Interviewer: A lone arginine stands among the threonines of this site, a patch of strands and loops on a cold shock domain-containing protein from Acidimicrobiia.

The target sequence is: MTDLPPAALASDAEPAEAFTARTGVVTSFDDHVGTGTLADDTTGRTWWFHCTRIAGGSRTVALGEAVTFLVEPGPTGLEAVAVAPTPVSGS

The starting antibody Fv is: VH: QVQLVQSGAEVKKPGASVKVSCKASGYVPKHLIIHWVRQAPGQGLEWMGYIIVGPGVAKYNEKFKGKATMTSDTSASTAYMELSSLRSDDTAVYYCARYPDPDDPEDYWGQGTTVTVSS VL: DIVMTQSPSTLSASVGDRVTITCKASQSISGDLAWYQQKPGKAPKLLISDASSLQSGVPSRFSGSGSGTEFTLTISSLQPDDFATYFCQQENKLPYTFGQGTKLEIK

The two are predicted to dock like this:
Amino acid sequence: MTDLPPAALASDAEPAEAFTARTGVVTSFDDHVGTGTLADDTTGRTWWFHCTRIAGGSRTVALGEAVTFLVEPGPTGLEAVAVAPTPVSGS
Amino acid sequence: QVQLVQSGAEVKKPGASVKVSCKASGYVPKHLIIHWVRQAPGQGLEWMGYIIVGPGVAKYNEKFKGKATMTSDTSASTAYMELSSLRSDDTAVYYCARYPDPDDPEDYWGQGTTVTVSS
Amino acid sequence: DIVMTQSPSTLSASVGDRVTITCKASQSISGDLAWYQQKPGKAPKLLISDASSLQSGVPSRFSGSGSGTEFTLTISSLQPDDFATYFCQQENKLPYTFGQGTKLEIK
Repeated sequence: MTDLPPAALASDAEPAEAFTARTGVVTSFDDHVGTGTLADDTTGRTWWFHCTRIAGGSRTVALGEAVTFLVEPGPTGLEAVAVAPTPVSGS
Repeated sequence: QVQLVQSGAEVKKPGASVKVSCKASGYVPKHLIIHWVRQAPGQGLEWMGYIIVGPGVAKYNEKFKGKATMTSDTSASTAYMELSSLRSDDTAVYYCARYPDPDDPEDYWGQGTTVTVSS
Repeated sequence: DIVMTQSPSTLSASVGDRVTITCKASQSISGDLAWYQQKPGKAPKLLISDASSLQSGVPSRFSGSGSGTEFTLTISSLQPDDFATYFCQQENKLPYTFGQGTKLEIK
């Protein structure tokens, strides 16, 4: 039986760390479902995200794109949110 | 179930290059990330980096930048690692692996590729 | 880089013994620790993820515990098949790092 609340699961999701901006790389994106995954540059962990959590009005991201994100609780556990292109990507 | 099959053993002279392949087969997930781990004879394990096979983006352990170059062929579900300017201390077994992730809690390892560098 | 230090480097024990291998991290890795078993000439095999989660097919005599900087792998009743080298790996921060290994020798 686990005593951990969903929002505090996993070492990378401690409350303070969960709200610190992170960087990562998009590993998959499914246009039909509107979901994707990204690899965290610091931890190497894969995070899920929904396209409605992409910041700045965009509904898509490119595979391999460098992004910034936050981690927050979601329906199945922690998810990436506020997913946005890295400011210095050379757009 | 993912299966990782690596290219065969290589014997090289100092100064040469070698390219090791790691082909994923079976049920291959959309976000295939292949890690590379080496083991020198009689030594422990060293994590070298990973490559995200789809976009071909790699993250390197700083120790191996300049020595290793990771690439991929998405259509073949294959990762590659090239070792350049080989020296005798590059002699090792090189493993590819897929680490557990949210979609699959199992690890998968290639059989290892022995690279021997000798005069 | 996070340094992982295992102890002991070599452990000799008899079938049926309870054995414990420890792994210390140079900084907190929360619970992001894996334990691997490696037999000669074979690839490593994951036994335990996230410090305490036993992988499918791994015998229940294996268990892991710890968080932060200190972690243990316990084999409650050593079997002949457990002769191997054991490695911990932190997966909290890139580059991932392994402990130096513990060779378990069965008397």

How should we read what follows?

Designer: The structures and binding effects may be plausible, but all are computed, not measured. Numbering runs sequentially along each chain, without an antibody scheme. Binder residues are marked VH or VL, and each step is made on, and compared with, the best design so far.

Interviewer: The first mutation is VL L94T. What does the leucine do?

Designer: It sits in CDR-L3 against target T42, T43 and G44, and its backbone hydrogen-bonds to that of T42. With threonine, predicted binding is greatly reduced, and the model finds no reliable placement for the antibody. The shorter, more polar side chain probably cannot cover this turn as leucine does.

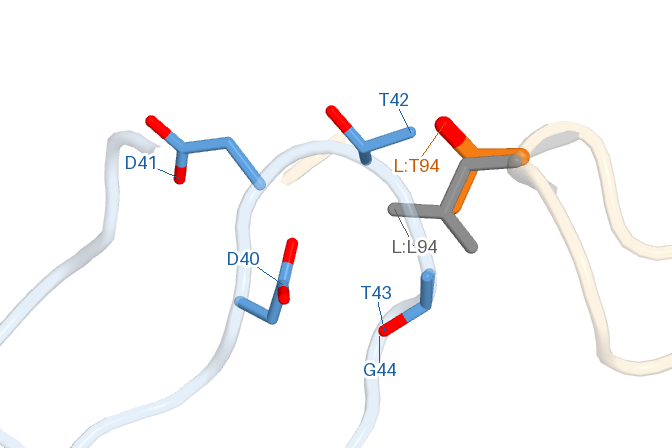
VL L94T is overlaid on the earlier pose, with the old side chain gray, the new one orange and target D40 to G44 blue. Dashes in these pictures mark polar contacts in a single prediction; a bond that most other predictions lack is treated as absent in the text.

Interviewer: And VL Y96T, in the same loop?

Designer: The tyrosine hydrogen-bonds to the backbone of target T43. Replacing it is expected to hurt. Threonine makes no lasting contact, presumably because its hydroxyl cannot reach as far.

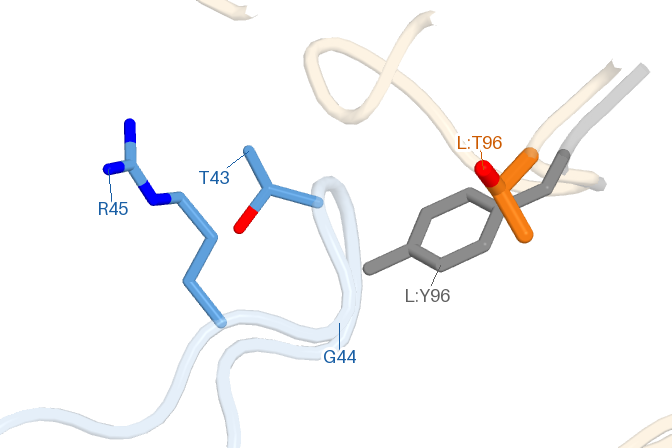
VL Y96T is shown with target T43, G44 and R45.

Interviewer: What about VH V28I with VH V57I?

Designer: VH V28, in CDR-H1, has no stable contact, while VH V57, in CDR-H2, rests on target V25. Predicted binding is essentially unchanged, so the starting design stays. VH I28 remains free and VH I57 lies against target G64 instead, apparently an even trade.

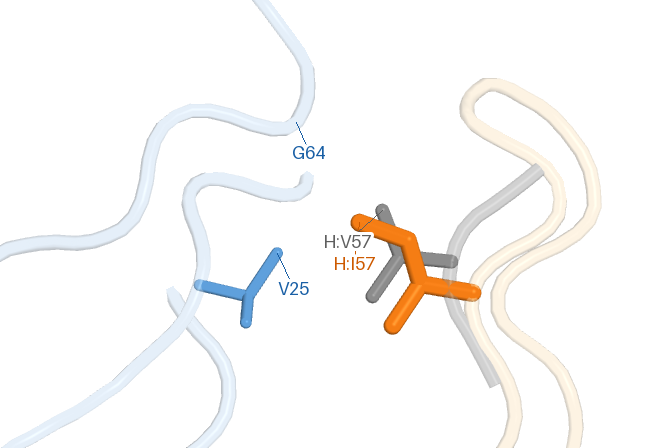
VH V57I is shown with target V25 and G64.

Interviewer: How does VL L94Q fare?

Designer: It replaces the leucine covering target T42 to G44. This variant is far less likely to bind, by the model, and has no convincing bound arrangement. Glutamine is longer than threonine but also polar, so leucine's shape and hydrophobicity seem to matter, perhaps by holding the backbone hydrogen bond in place.

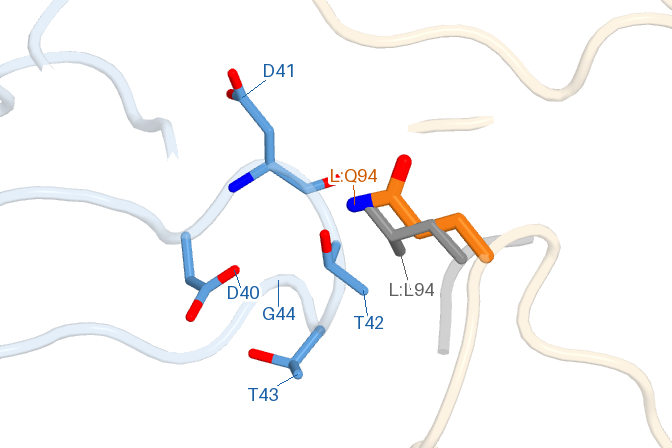
VL L94Q is overlaid on the earlier pose beside target D40 to G44.

Interviewer: Next come VL S30D, G31D and N92Y together.

Designer: The first two, in CDR-L1, have no regular partner, and VL N92, in CDR-L3, grazes target D12 and T43. Predicted binding stays about the same, and none is kept. The new aspartates make no stable contact, and the tyrosine only brushes target T42 and T43. A salt bridge appears between VL D32 and target R45, but its benefit may be offset by the cost of taking charges out of water.

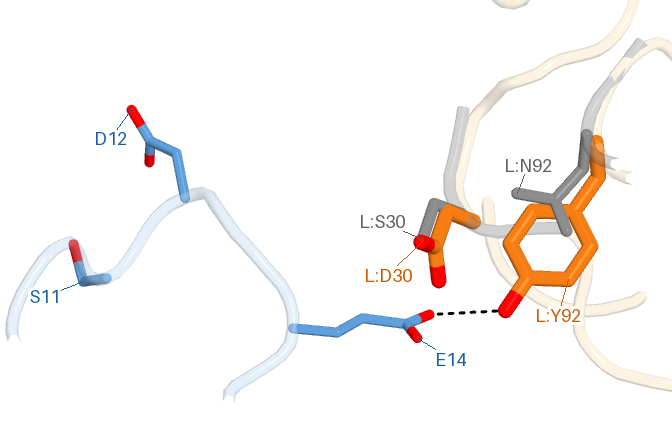
VL N92Y and S30D are shown with target S11, D12 and E14.

Interviewer: What happens with VH H31N?

Designer: This CDR-H1 histidine leans on target T27. The variant is predicted to bind more tightly and becomes the best design so far. Asparagine forms a hydrogen bond to T27, so its small amide likely suits that threonine better than the ring does.

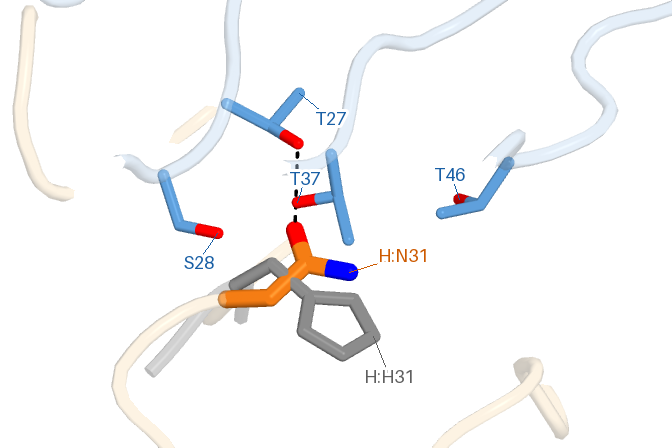
VH H31N is shown with target T27, S28, T37 and T46.

Interviewer: And VH I52L combined with VL K93D and L94F?

Designer: VH I52, in CDR-H2, contacts target V25 and T27. VL K93 skims target T42 and T43, where VL L94 sits. The combination is predicted to impair binding severely, and no dependable complex emerges. Losing the leucine is a plausible cause, given the earlier steps, but the three effects cannot be separated.

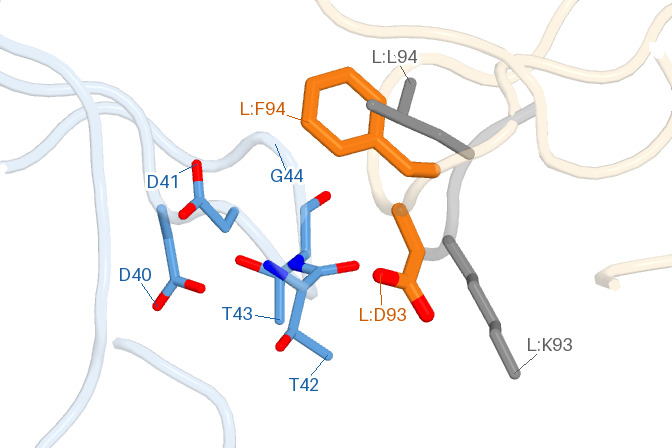
VL L94F and K93D are shown with target D40 to G44.

Interviewer: Suppose VL L94F comes with VH D101R and D103Y.

Designer: In CDR-H3, VH D101 lightly touches target T46 and VH D103 has no fixed partner, while VL L94 covers the target turn. Predicted binding is again sharply reduced, with no trustworthy pose. Phenylalanine may be too bulky for the leucine's place, though the changed charge of CDR-H3 could also matter.

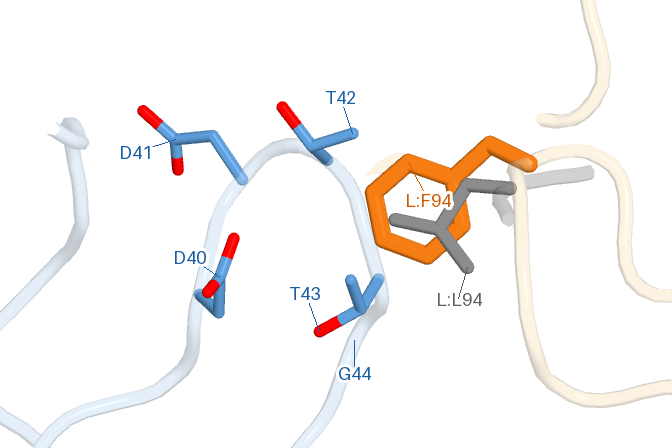
VL L94F is overlaid on the earlier pose near target D40 to G44.

Interviewer: What does VH V57I do alongside VH D107Q?

Designer: VH V57 rests on target V25, and VH D107, in CDR-H3, makes no sustained contact. The pair is expected to help, and both are carried forward. VH I57 shifts to target G64, while VH Q107 stays unengaged. That same shift accompanied no gain earlier, so the contacts do not explain the result, and neither mutation can take sole credit.

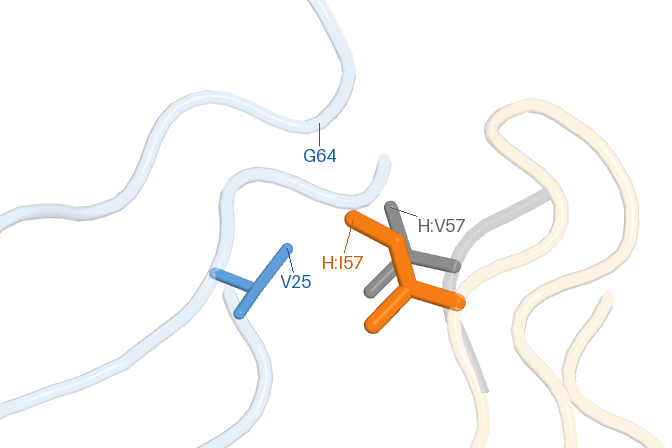
VH V57I appears beside target V25 and G64.

Interviewer: Then comes VH N31H, restoring the histidine.

Designer: The asparagine hydrogen-bonds to target T27. The reverted design is predicted to bind more weakly, so VH N31 stays. Histidine lies against target T27 and S28 without that bond, and VH P102 loses contact with target W48. This supports the idea that the hydrogen bond is worth more than the ring's packing.

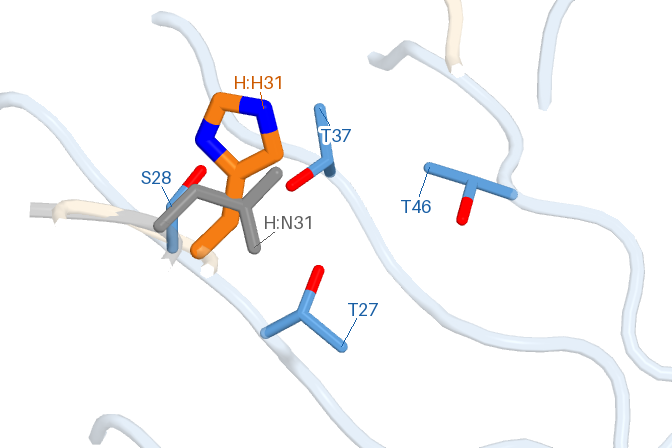
VH N31H is shown with target T27, S28, T37 and T46.

Interviewer: How about VH I52T and P55V with VL L94F?

Designer: VH I52 touches target V25 and T27, VH P55 in the same loop meets target L63 and G64, and VL L94 spans target T42 to G44. By the model, this variant is much less likely to bind, and its position on the target is uncertain. Three packing residues change at once. VL L94F is again a suspect, but it has not appeared alone.

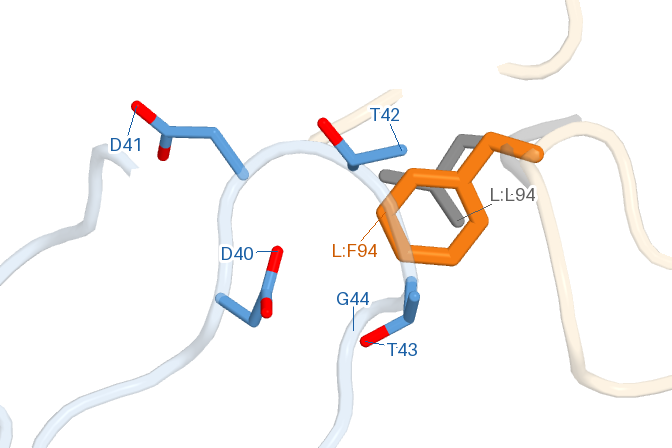
VL L94F is shown with target D40 to G44.

Interviewer: And VH V28I by itself?

Designer: The valine has no consistent target contact. Predicted binding is about unchanged, and the mutation is left behind. Isoleucine makes none either, so the extra carbon probably has nothing to rest against.

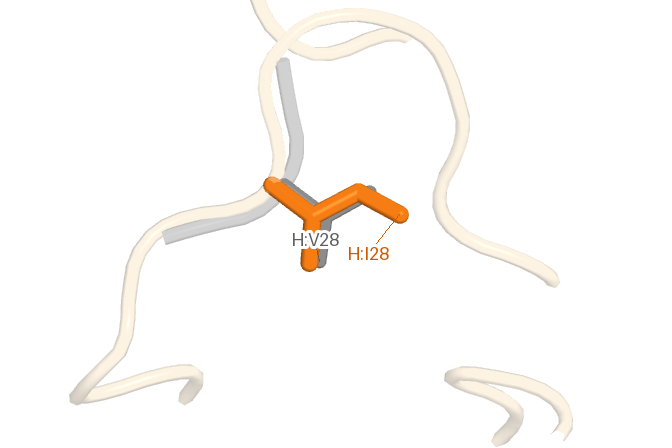
VH V28I is shown with no target residue close enough to draw.

Interviewer: The next step combines VH P102V, VH E106R and VL E91D.

Designer: In CDR-H3, VH P102 lies on target T46 and W48, while VH E106 has no stable partner. VL E91, in CDR-L3, grazes target T43. Predicted binding is improved, and all three enter the best design so far. VH V102 sits against target T37 and T46 and makes a backbone hydrogen bond to T46, while the other two gain no contacts. Valine has the backbone NH that proline lacks, which could explain the gain, although this step does not isolate it.

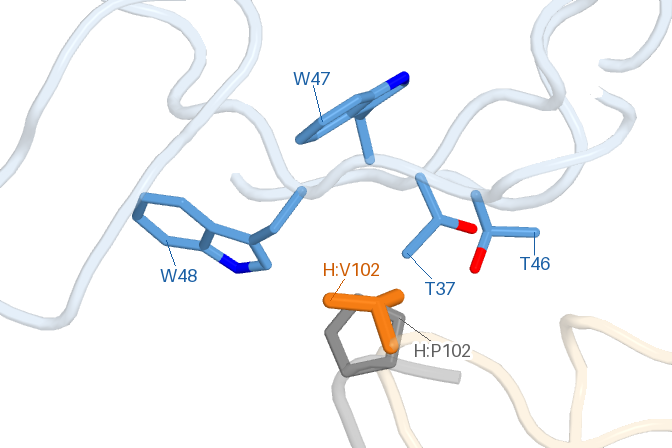
VH P102V is shown with target T37, T46, W47 and W48.

Interviewer: What of VH K59Y with VL Y96N?

Designer: VH K59, in CDR-H2, now forms a salt bridge with target D41. VL Y96 rests on target T43 and hydrogen-bonds to its backbone. The pair is expected to hurt badly, and the model cannot settle on a complex. Tyrosine lacks lysine's charge and asparagine lacks tyrosine's reach, so two holds on the same target loop are probably lost together.

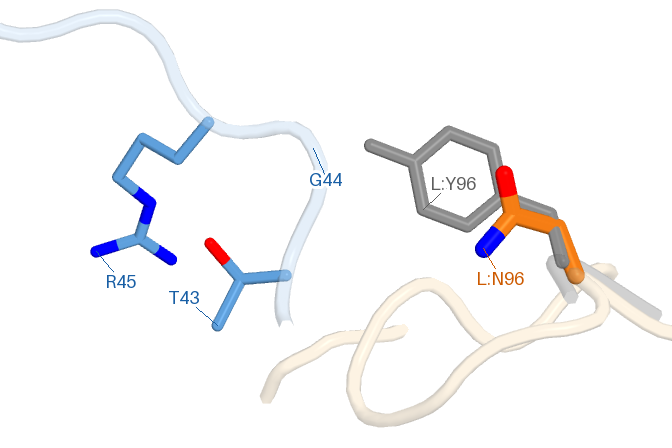
VL Y96N is overlaid on the earlier pose with target T43, G44 and R45.

Interviewer: And VH G54W with VH D101H?

Designer: VH G54, in CDR-H2, just reaches target L63, and VH D101 now lies against target T46. The variant is predicted to bind far more weakly. The tryptophan does contact L63, and the histidine meets target T37 and T46. However, VH N31 moves its hydrogen bond from target T27 to T37 and merely leans on T27. The added bulk may nudge the interface out of register, or the loop may need glycine's flexibility.

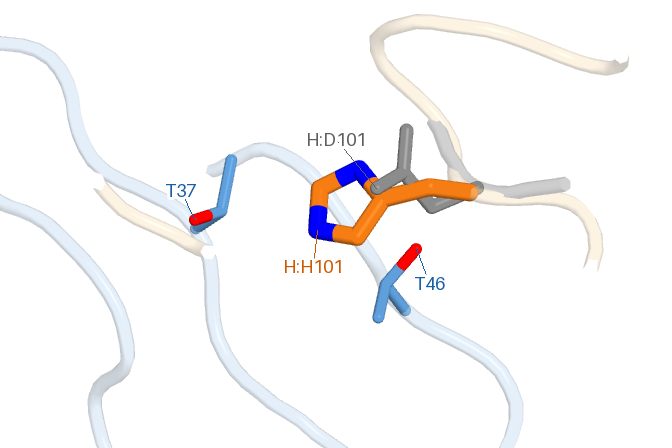
VH D101H is shown with target T37 and T46.

Interviewer: What does VL N92Y do alone?

Designer: The asparagine makes only glancing contact with target T43. Predicted binding holds about level, so the mutation is not adopted. Tyrosine touches T43 just as lightly, which suggests this position lies at the rim.

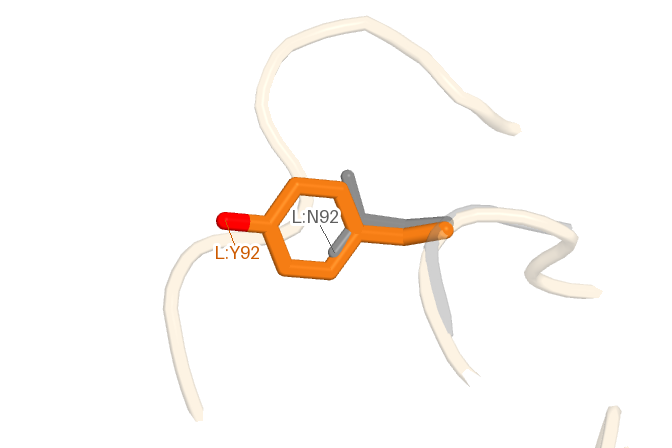
VL N92Y is shown without target residues, none being near enough to draw.

Interviewer: And VH N31H together with VH V102P?

Designer: VH N31 hydrogen-bonds to target T27, while VH V102 contacts target T37 and T46 and bonds to T46 through its backbone. The double reversion is predicted to impair binding greatly. Histidine still touches T27 and proline T46, but both hydrogen bonds vanish. The loss exceeds that from VH N31H alone, suggesting that the valine contributes, though the surrounding designs differ.

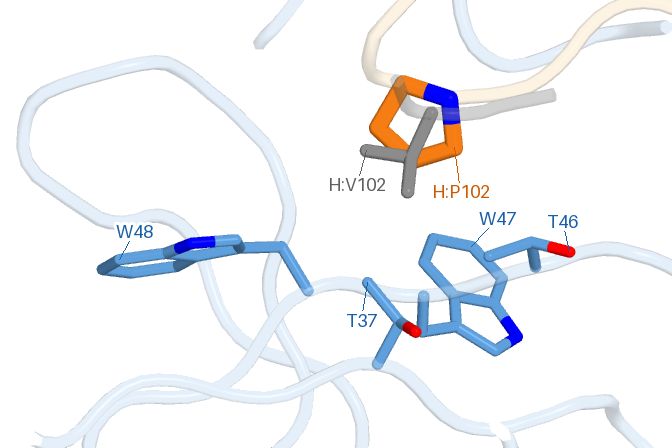
VH V102P is shown with target T37, T46, W47 and W48.

Interviewer: Which design is the best overall?

Designer: The one carrying VH H31N, V57I, P102V, E106R and D107Q with VL E91D. It is predicted to bind much more tightly than the start, and its interface is modelled with confidence.

Its sequence is: VH: QVQLVQSGAEVKKPGASVKVSCKASGYVPKNLIIHWVRQAPGQGLEWMGYIIVGPGIAKYNEKFKGKATMTSDTSASTAYMELSSLRSDDTAVYYCARYPDVDDPRQYWGQGTTVTVSS VL: DIVMTQSPSTLSASVGDRVTITCKASQSISGDLAWYQQKPGKAPKLLISDASSLQSGVPSRFSGSGSGTEFTLTISSLQPDDFATYFCQQDNKLPYTFGQGTKLEIK

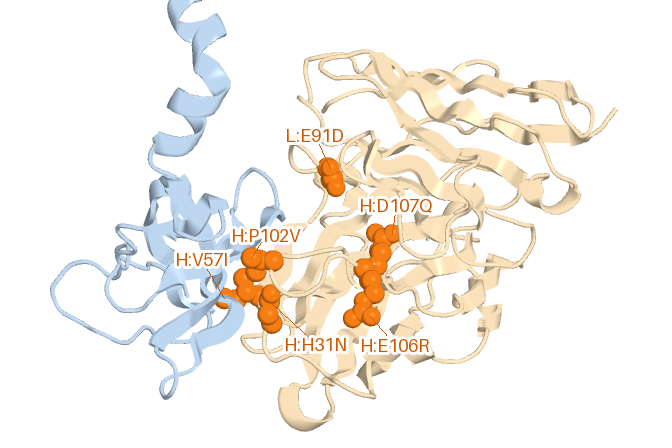
The final complex shows the target in pale blue and the binder in pale orange, with side chains that differ from the start as orange spheres.

Interviewer: So what does this target want from a binder?

Designer: Around target D41 to G44, the predictions favor leucine at VL 94 to cover the turn, tyrosine at VL 96 to reach the T43 backbone, and lysine at VH 59 to pair with D41. On the strands, they favor a small amide at VH 31 to bond with target T27, and probably valine at VH 102, with its backbone available to target T46 and VH D101 alongside. Nonpolar VH I33, I52, P55 and I57 cover target V25, T27, L63 and G64.

They argue against polar replacements at VL 94, short side chains at VL 96 and histidine at VH 31. Phenylalanine at VL 94, proline at VH 102 and added bulk at VH 54 and 101 also look unfavorable, though that evidence comes only from combinations. Larger side chains at VH 28 or VL 92 offer no predicted gain. Overall, the predictions favor snug packing and well-placed hydrogen bonds over sheer size.